Tuning a minibinder against protein-L-isoaspartate O-methyltransferase

The surface this binder covered, on protein-L-isoaspartate O-methyltransferase from Thermotogae, combined an exposed, largely nonpolar strand with neighbouring loops of mixed charged, polar and greasy side chains. The binder was a mostly helical chain of 77 residues. Every structure, and every gain, loss or tie described here, was a computational estimate rather than a measurement.

Target sequence: MRNEMIDLIRYLKKLGYLKDPRIEAAMMELDRADFVSSEVRDRAYEDIALLSFGSSGKVCSTSTQPSLLVTMIEELGMRDEDRVLDLGTGTGFCACILGKMAKKGSVITVEKDREVASVASRNFERYRMKNVRLVIGDGRYGYESDAPYDKIISTVALSGMSEVLFSQMKIGGRCVSPIYRSYMDTPVFLFERTDDTTLKVSEITGAVFMVAEESEPDPIYHNREFSLRLTDGRFQII

Starting binder: GEDIEEAKELLEEIEDMFENDDDIFEVAEPIRKFLKAVRKIRRKRGDDEADKLLDKLREILDEGDEEAIVALFSQYK

This is the structural model for those sequences.
Amino acid sequence: MRNEMIDLIRYLKKLGYLKDPRIEAAMMELDRADFVSSEVRDRAYEDIALLSFGSSGKVCSTSTQPSLLVTMIEELGMRDEDRVLDLGTGTGFCACILGKMAKKGSVITVEKDREVASVASRNFERYRMKNVRLVIGDGRYGYESDAPYDKIISTVALSGMSEVLFSQMKIGGRCVSPIYRSYMDTPVFLFERTDDTTLKVSEITGAVFMVAEESEPDPIYHNREFSLRLTDGRFQII
Amino acid sequence: GEDIEEAKELLEEIEDMFENDDDIFEVAEPIRKFLKAVRKIRRKRGDDEADKLLDKLREILDEGDEEAIVALFSQYK
């Protein structure tokens, strides 16, 4: 293990972001430098988001800021047996952490960009991730074939909780996702499915994430803590 | 208030850095501070005031800048 990766983990612990020793253990088995492009690899151990550039020269994915990623994974409340849906695979760092934590479970990770997905696949092979499966697709629709999920995490901003994703959550399940609220304002929310029709929703932190294409803001998410009820295909604040 | 003036000062700094052709890696930290300040303004003064400030940032950034900023940082409180 590189000393710089150990130092990053110590930093995250010192500042109170990294609390769960199972997250720490998973991260101790990974090297963030393997998940970033060569152009930014010298910054792999800084607490920042990092770019990956595609063959076109444009940014094709990001490696989420470590403190933010850990904050999101902490909020999931992972268990060994969890079936997990990861939306926006990127280069696979998040999915690898989740896969190492879900020792008796599995991770479905969804990526729309085939070039990005190819990078993630190589990383899953490198780390021998036997319980992580990559699917090419639009993360806004989850992945119905393996639903329902104990945990859903998205590192791409969504426009809100949809009936489709809600139907894929187990009762008692959690979803952590940035939500597009306004320009450069995509705070991370925690959604907890409490019964057949009800979500408890809370804002966790401010953030800026890549926005899913054609997202439209929903003013419901100007509230920080609220409950939603699904009635006739629509969510309403209760 | 002092929070709105802080956000405006950061916005001027950002604009000046772009006029001097500073690269996006150098402008990322002022932008992060600006977004943090705007989040506080949203809490204290409401959505309209915060969105006015964000609209001014939108006038400065192009699509490539927006993608790069999203890639350079994710979290602010």

At the start, the binder's Y76 lay along the target's G206, A207 and V208, while its R39 and R42 formed salt bridges with the target's E203 and D185. Each round made mutations in the best design so far and was judged against it.

The first round tried R58→Q + K77→S, which seemed to leave predicted complex formation about unchanged. The glutamine rested against the target's Y183 as the arginine had, suggesting that this contact did not need a positive charge. Position 77 only grazed the target with either side chain. The starting design was retained.

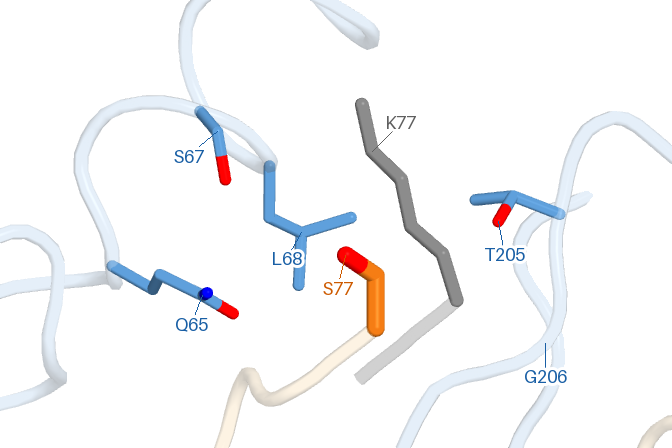
K77→S near the target's T205 and G206, with the old binder laid onto the new pose; in close-ups the old side chain is gray, the new one orange and target residues blue. Here and below, any dashes link polar atoms that lie close in one sampled model; the text goes by what most predictions agree on, which may be fewer bonds.

The D47→H + L72→V mutant was expected to bind more avidly than the best design so far. The aspartate had hydrogen-bonded to and leaned on the target's H222. The histidine lay against both H222 and R181 and bonded to the H222 backbone, while the shorter valine gave up the leucine's contact with the target's L51. A flat ring suits packing against histidine and arginine, so position 47 was the likelier source of the gain, though it was not tested alone. Both mutations were carried forward.

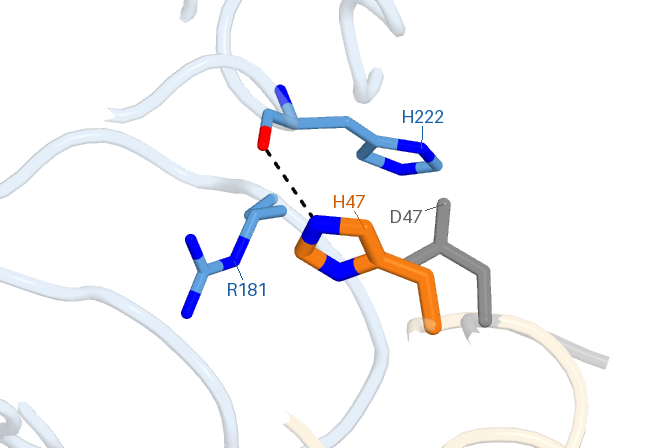
D47→H with the target's R181 and H222.

With V70→A + Y76→K, the binder ended up binding worse in the prediction. Position 70 had no steady contact just before or after the change. The lysine left the tyrosine's place along the target's G206 to V208 for M210, and the pose shifted. A charged, flexible chain was probably a poor substitute for a ring on that nonpolar stretch, and the pair was dropped.

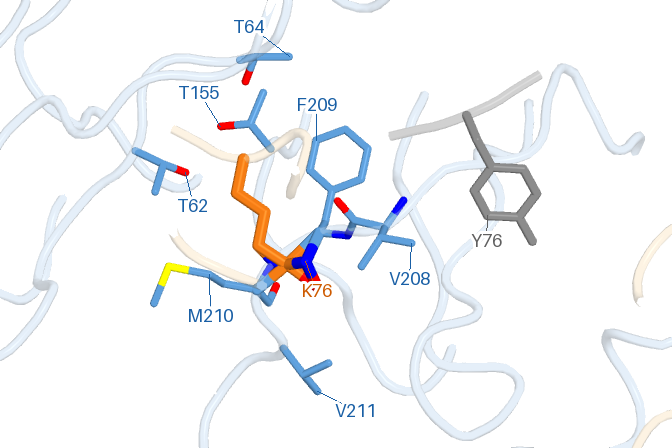
Y76→K near the target's V208, F209 and M210, with the old binder laid onto the new pose.

Owing to S74→G + Q75→M, the modelled complex strengthened greatly. The serine had merely brushed the target's A49 and V208, whereas the glycine made a backbone-to-backbone hydrogen bond with V208, as paired strands do. The methionine lost the glutamine's bond to the V208 backbone but kept a backbone bond to Q65, and extended its packing from the target's L68 to Y17, S67 and T205. The binder's V70 also settled onto the target's L50 and T62, and its F73 onto T62. Closer strand pairing and a flexible nonpolar anchor may both have contributed. This became the best design so far.

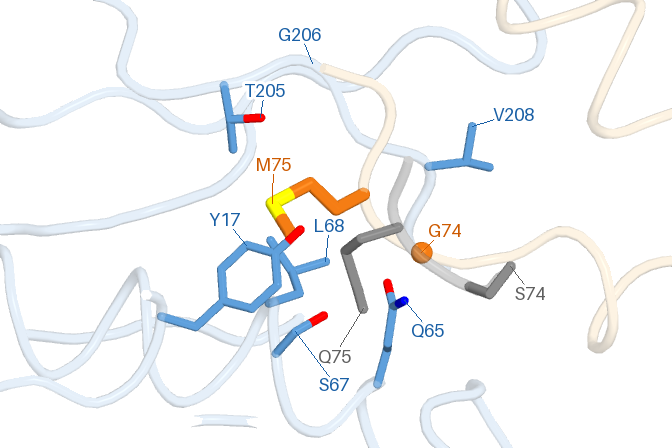
Q75→M and S74→G with the target's Y17, Q65, L68 and V208, with the old binder laid onto the new pose.

When V70→A + K77→L was introduced, predicted binding was greatly weakened. The valine had covered the target's L50, V59 and T62, but alanine reached only V59. The leucine, replacing a barely engaged lysine, took up the target's G206 to V208, while the binder's M75 lost the target's Y17 and Q65. The new contacts may have come at the price of disturbing the tail, and neither mutation was kept.

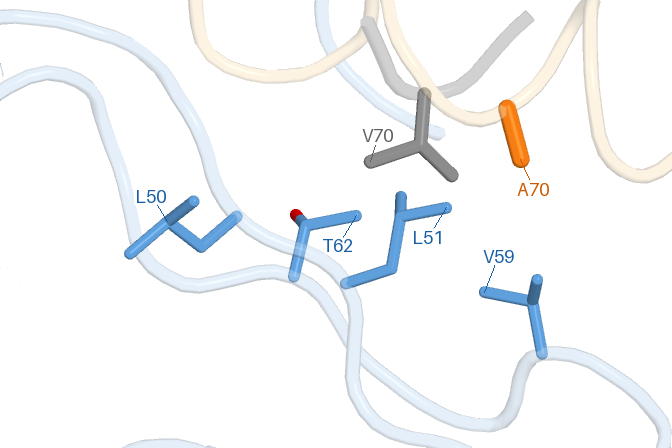
V70→A with the target's L50, L51, V59 and T62.

Relative to the best design so far, L61→V + Y76→W was predicted to strongly disfavor complex formation. Position 61 remained marginal to the interface. Tryptophan kept the tyrosine's backbone pairing with the target's G206 and added a bond to T205, but no longer packed on A207. The binder's R39 lost its salt bridge to the target's E203, while its R58 gained one to E214. These exchanges did not clearly explain so large a loss.

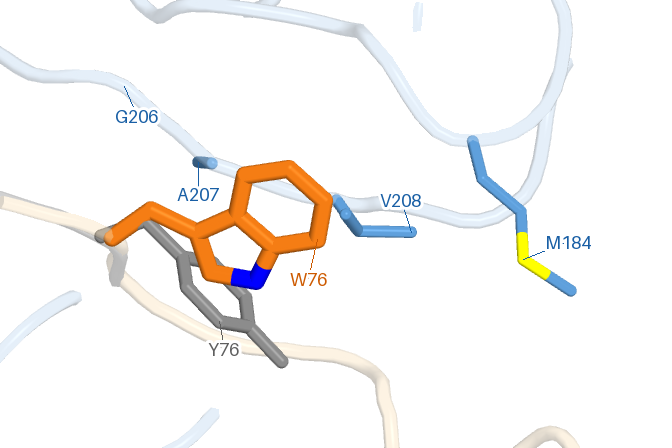
Y76→W with the target's G206, A207 and V208.

The R58→H + Y76→K mutant was expected to bind far less avidly, although it could not be placed on the target with confidence. It changed the residue resting on the target's Y183 and the one lying along G206 to V208. Lysine at 76 had accompanied a loss before, but here no new contacts could be trusted.

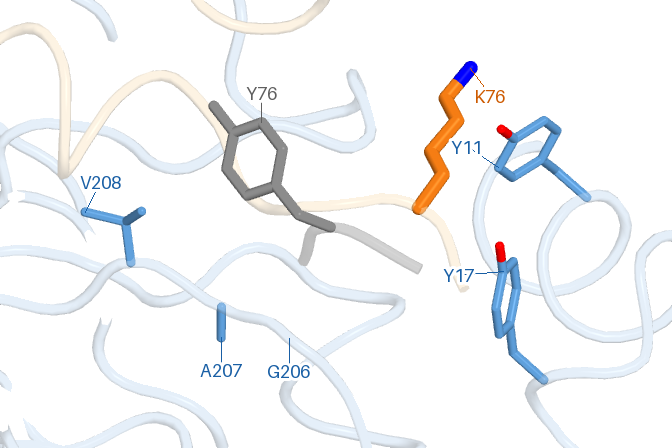
Y76→K near the target's G206, A207 and V208, with the variant laid onto the earlier design's pose.

As for E66→L + Y76→F, modelled binding came out much worse. Phenylalanine preserved the tyrosine's backbone pairing and its packing on the target's A207 and V208. Leucine, however, could not replace the glutamate's hydrogen bond to the backbone of the target's V59, and the binder's V70 slipped off V59 too. That pointed toward position 66 without clearing the missing tyrosine hydroxyl.

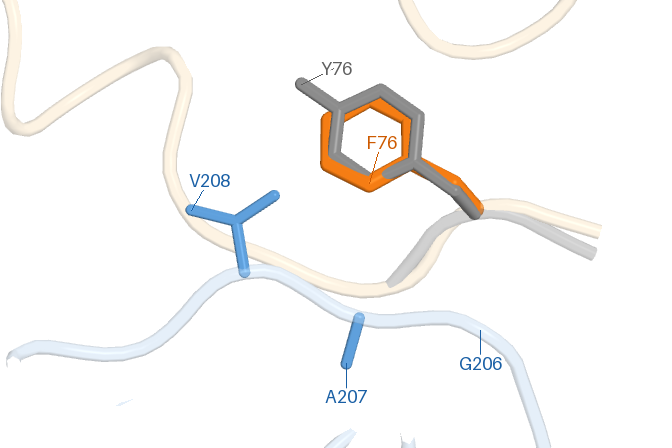
Y76→F with the target's G206, A207 and V208.

Owing to L54→E + E66→Q, the computed complex weakened sharply. Position 54 still lay on the target's Y183, but now brought a charge to an aromatic face. Glutamine, despite resembling glutamate, lost the bond to the target's V59 and only grazed G57. The binder's H47 also lost its R181 packing and H222 backbone bond, and its D51 let go of the target's S182, so the disturbance spread beyond the mutated sites.

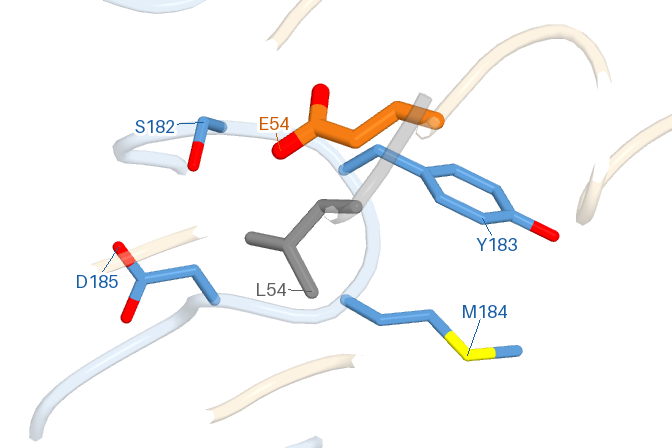
L54→E with the target's S182, Y183, M184 and D185.

Introducing R42→Y + F73→L greatly reduced predicted binding. The arginine had bonded to the target's S182 and paired with D185, whereas the tyrosine simply leaned on H222. The phenylalanine had spanned the target's T62, V208, F209 and M210, but leucine reached only M184 and V208. Losing either the charge pair or the broad nonpolar contact could have been costly.

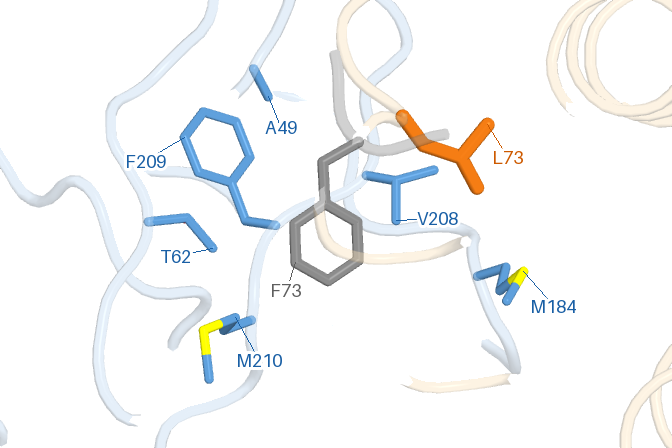
F73→L with the target's T62, M184, V208, F209 and M210.

Against the best design so far, F25→Q + F73→L appeared strongly unfavorable to the modelled complex. Glutamine still touched the target's R43, as the phenylalanine at 25 had. Leucine at 73 again held only the target's M184 and V208, the pose moved, and the binder's V70 left the target's L50. This time R42 was unmutated, which increased the suspicion on position 73.

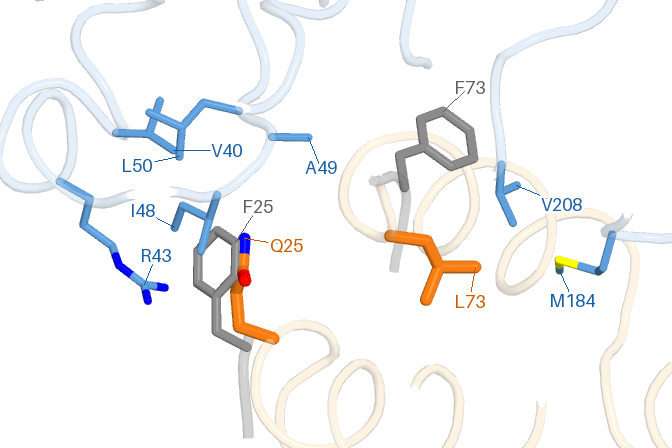
F73→L and F25→Q with the target's R43, M184 and V208.

The R58→I + E66→M mutant was predicted to bind much less avidly. Isoleucine maintained the contact with the target's Y183, although the binder's neighbouring L57 lost it. Methionine, with no carboxylate to accept a backbone hydrogen bond, only skimmed the target's S55 and S56. As with leucine at 66, neither this position nor the binder's V70 held the target's V59.

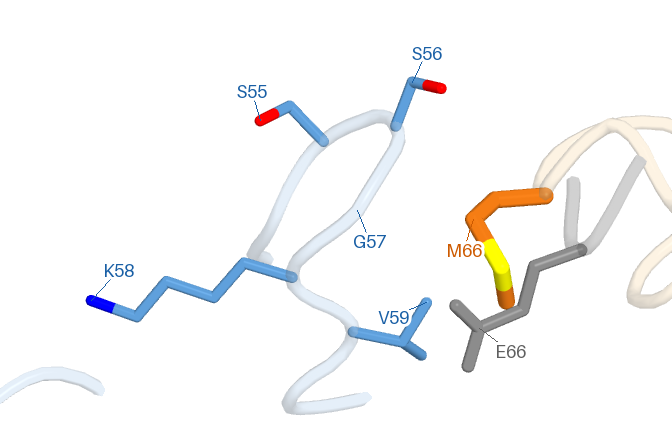
E66→M with the target's S55, S56 and V59.

With R42→E + R58→L, the binder ended up far worse in predicted binding, and no reliable pose emerged. Both arginines had touched the target, R42 at S182 and D185, and R58 at Y183. Reversing the charge at 42 would turn attraction to the target's D185 into repulsion, a plausible cause that could not be checked against new contacts.

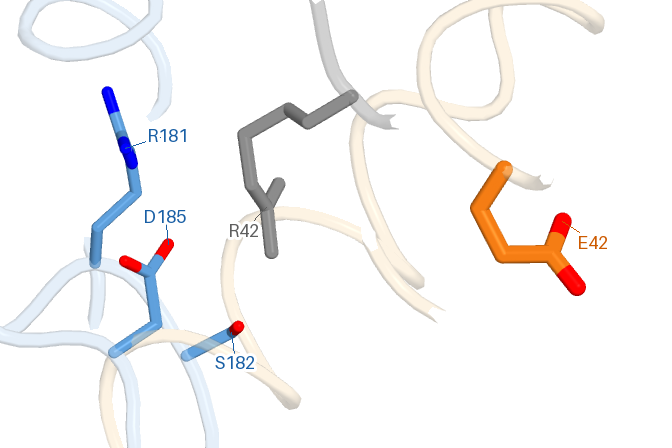
R42→E near the target's R181, S182 and D185, with the variant laid onto the earlier design's pose.

Owing to E66→D + G74→R, the predicted complex became much weaker. Aspartate kept the charge but made no lasting contact, perhaps being too short to reach the target's V59. Arginine retained the backbone bond to the target's V208, yet the binder's F73 came off F209, and its F25 and L54 off R43 and Y183. A bulky residue at 74 may have hindered close seating.

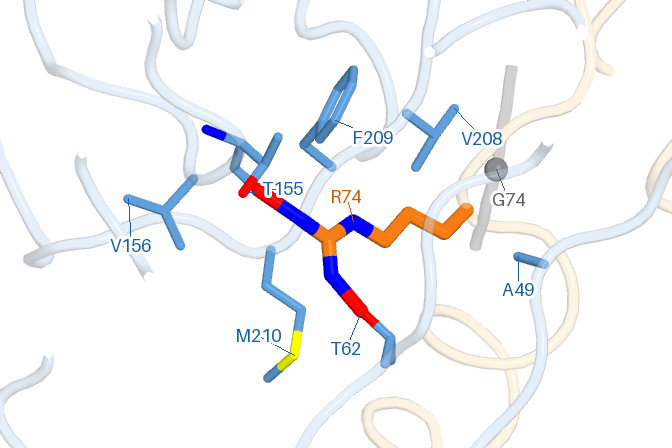
G74→R near the target's T62, V208 and F209, with the old binder laid onto the new pose.

When I31→V + F73→L was introduced, computed binding fell steeply. Neither residue at 31 had a steady target contact. Leucine at 73 kept only the target's V208, and the binder's V70 lost L50, V59 and T62. With so conservative a partner mutation, this was the clearest hint that the ring mattered, though an effect of I31→V within the binder remained possible.

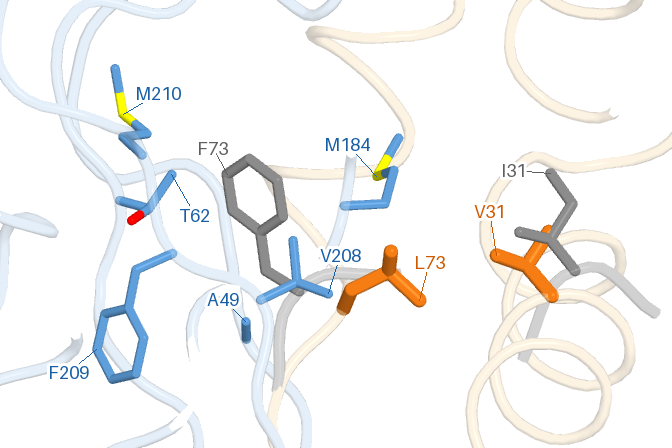
F73→L and I31→V, with the target's T62, V208, F209 and M210.

Relative to the best design so far, H47→N + F73→L seemed to strongly disfavor the predicted complex. Asparagine hardly reached the target's H222 and lost R181, while leucine again retained only V208. The binder's V70 left the target's L50 and picked up M184 and M210. Both mutations removed a ring that had bridged target side chains, so either could have contributed.

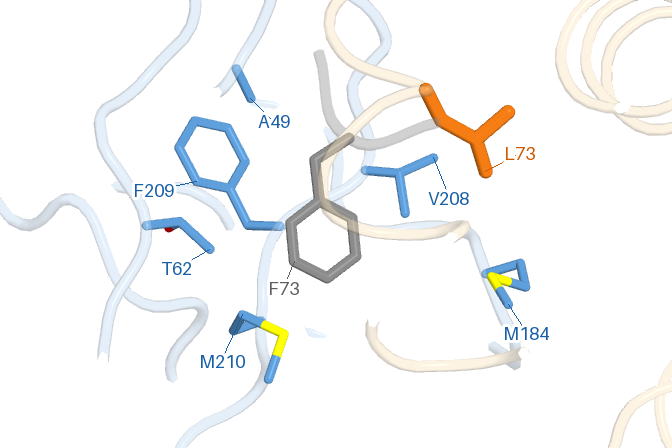
F73→L with the target's T62, V208, F209 and M210.

The H47→N + M75→H mutant was expected to bind less avidly, though not drastically so. Asparagine packed on the target's H222 but lacked the R181 contact and the backbone bond. Histidine at 75 stayed against the target's Y17 and L68 and added hydrogen bonds to Q65 and S67, while losing T205. Those polar contacts apparently did not make up for what the pair gave away.

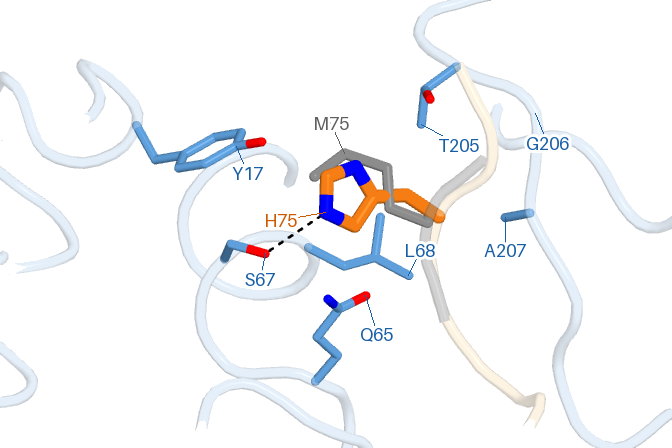
M75→H with the target's Y17, Q65, S67, L68 and T205.

As for L57→Q + E66→K, modelled binding was far worse. Glutamine withdrew to the fringe of the target's Y183, where leucine had packed, and the binder's L54 lost that ring as well. Lysine, unable to accept the hydrogen bond from the target's V59 backbone, found no stable partner. Every substitution tried at 66 had lost this bond, though each came with another mutation.

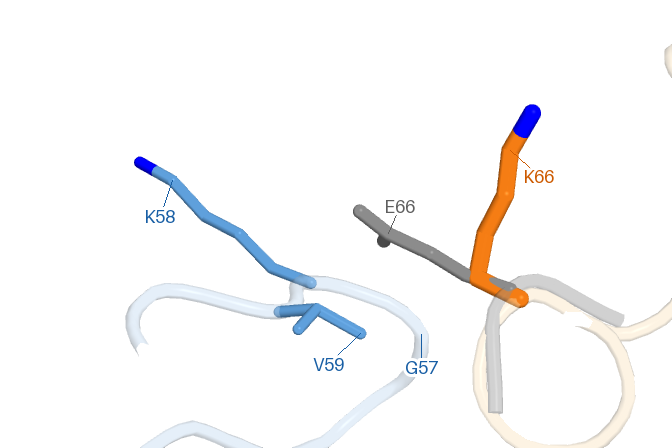
E66→K with the target's G57, K58 and V59.

The best design overall was the one from the fourth round, carrying D47→H + L72→V + S74→G + Q75→M. It was predicted to bind far better than the start, with a confidently modelled interface.

Final binder: GEDIEEAKELLEEIEDMFENDDDIFEVAEPIRKFLKAVRKIRRKRGHDEADKLLDKLREILDEGDEEAIVAVFGMYK

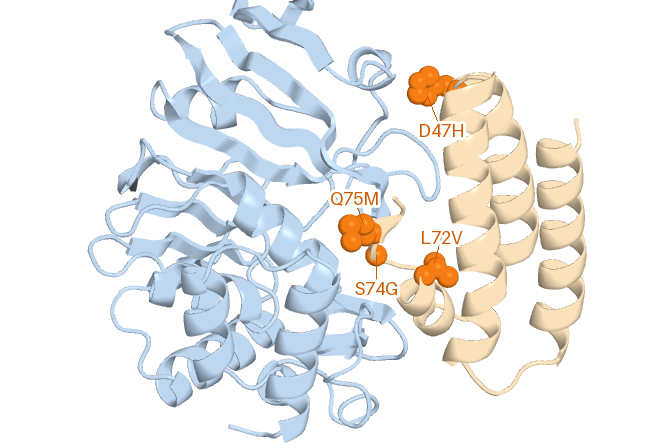
The whole final complex, with the target pale blue, the binder pale orange and the side chains that differ from the start shown as orange spheres.

Because mutations always came in pairs, preferences at single positions remain inferences. The predictions favored, above all, a short binder strand pairing with the target's G206 and V208, with glycine at 74, a flexible nonpolar methionine at 75 reaching toward the target's Y17 and L68, and tyrosine at 76. Just before that strand, they favored phenylalanine at 73 across the target's T62 and V208 to M210, valine at 70 on L50, V59 and T62, and a full-length glutamate at 66 for the V59 backbone.

Along the target's R181 to D185 loop, the favored binder offered arginine at 42 for S182 and D185, aspartate at 51 for S182, leucines at 54 and 57 for Y183, and histidine at 47 against R181 and H222. The predictions argued against shrinking 70 or 73, adding bulk at 74, putting lysine at 76, making 54 or 57 polar, or replacing R42 or E66, even where the substitute picked up new contacts.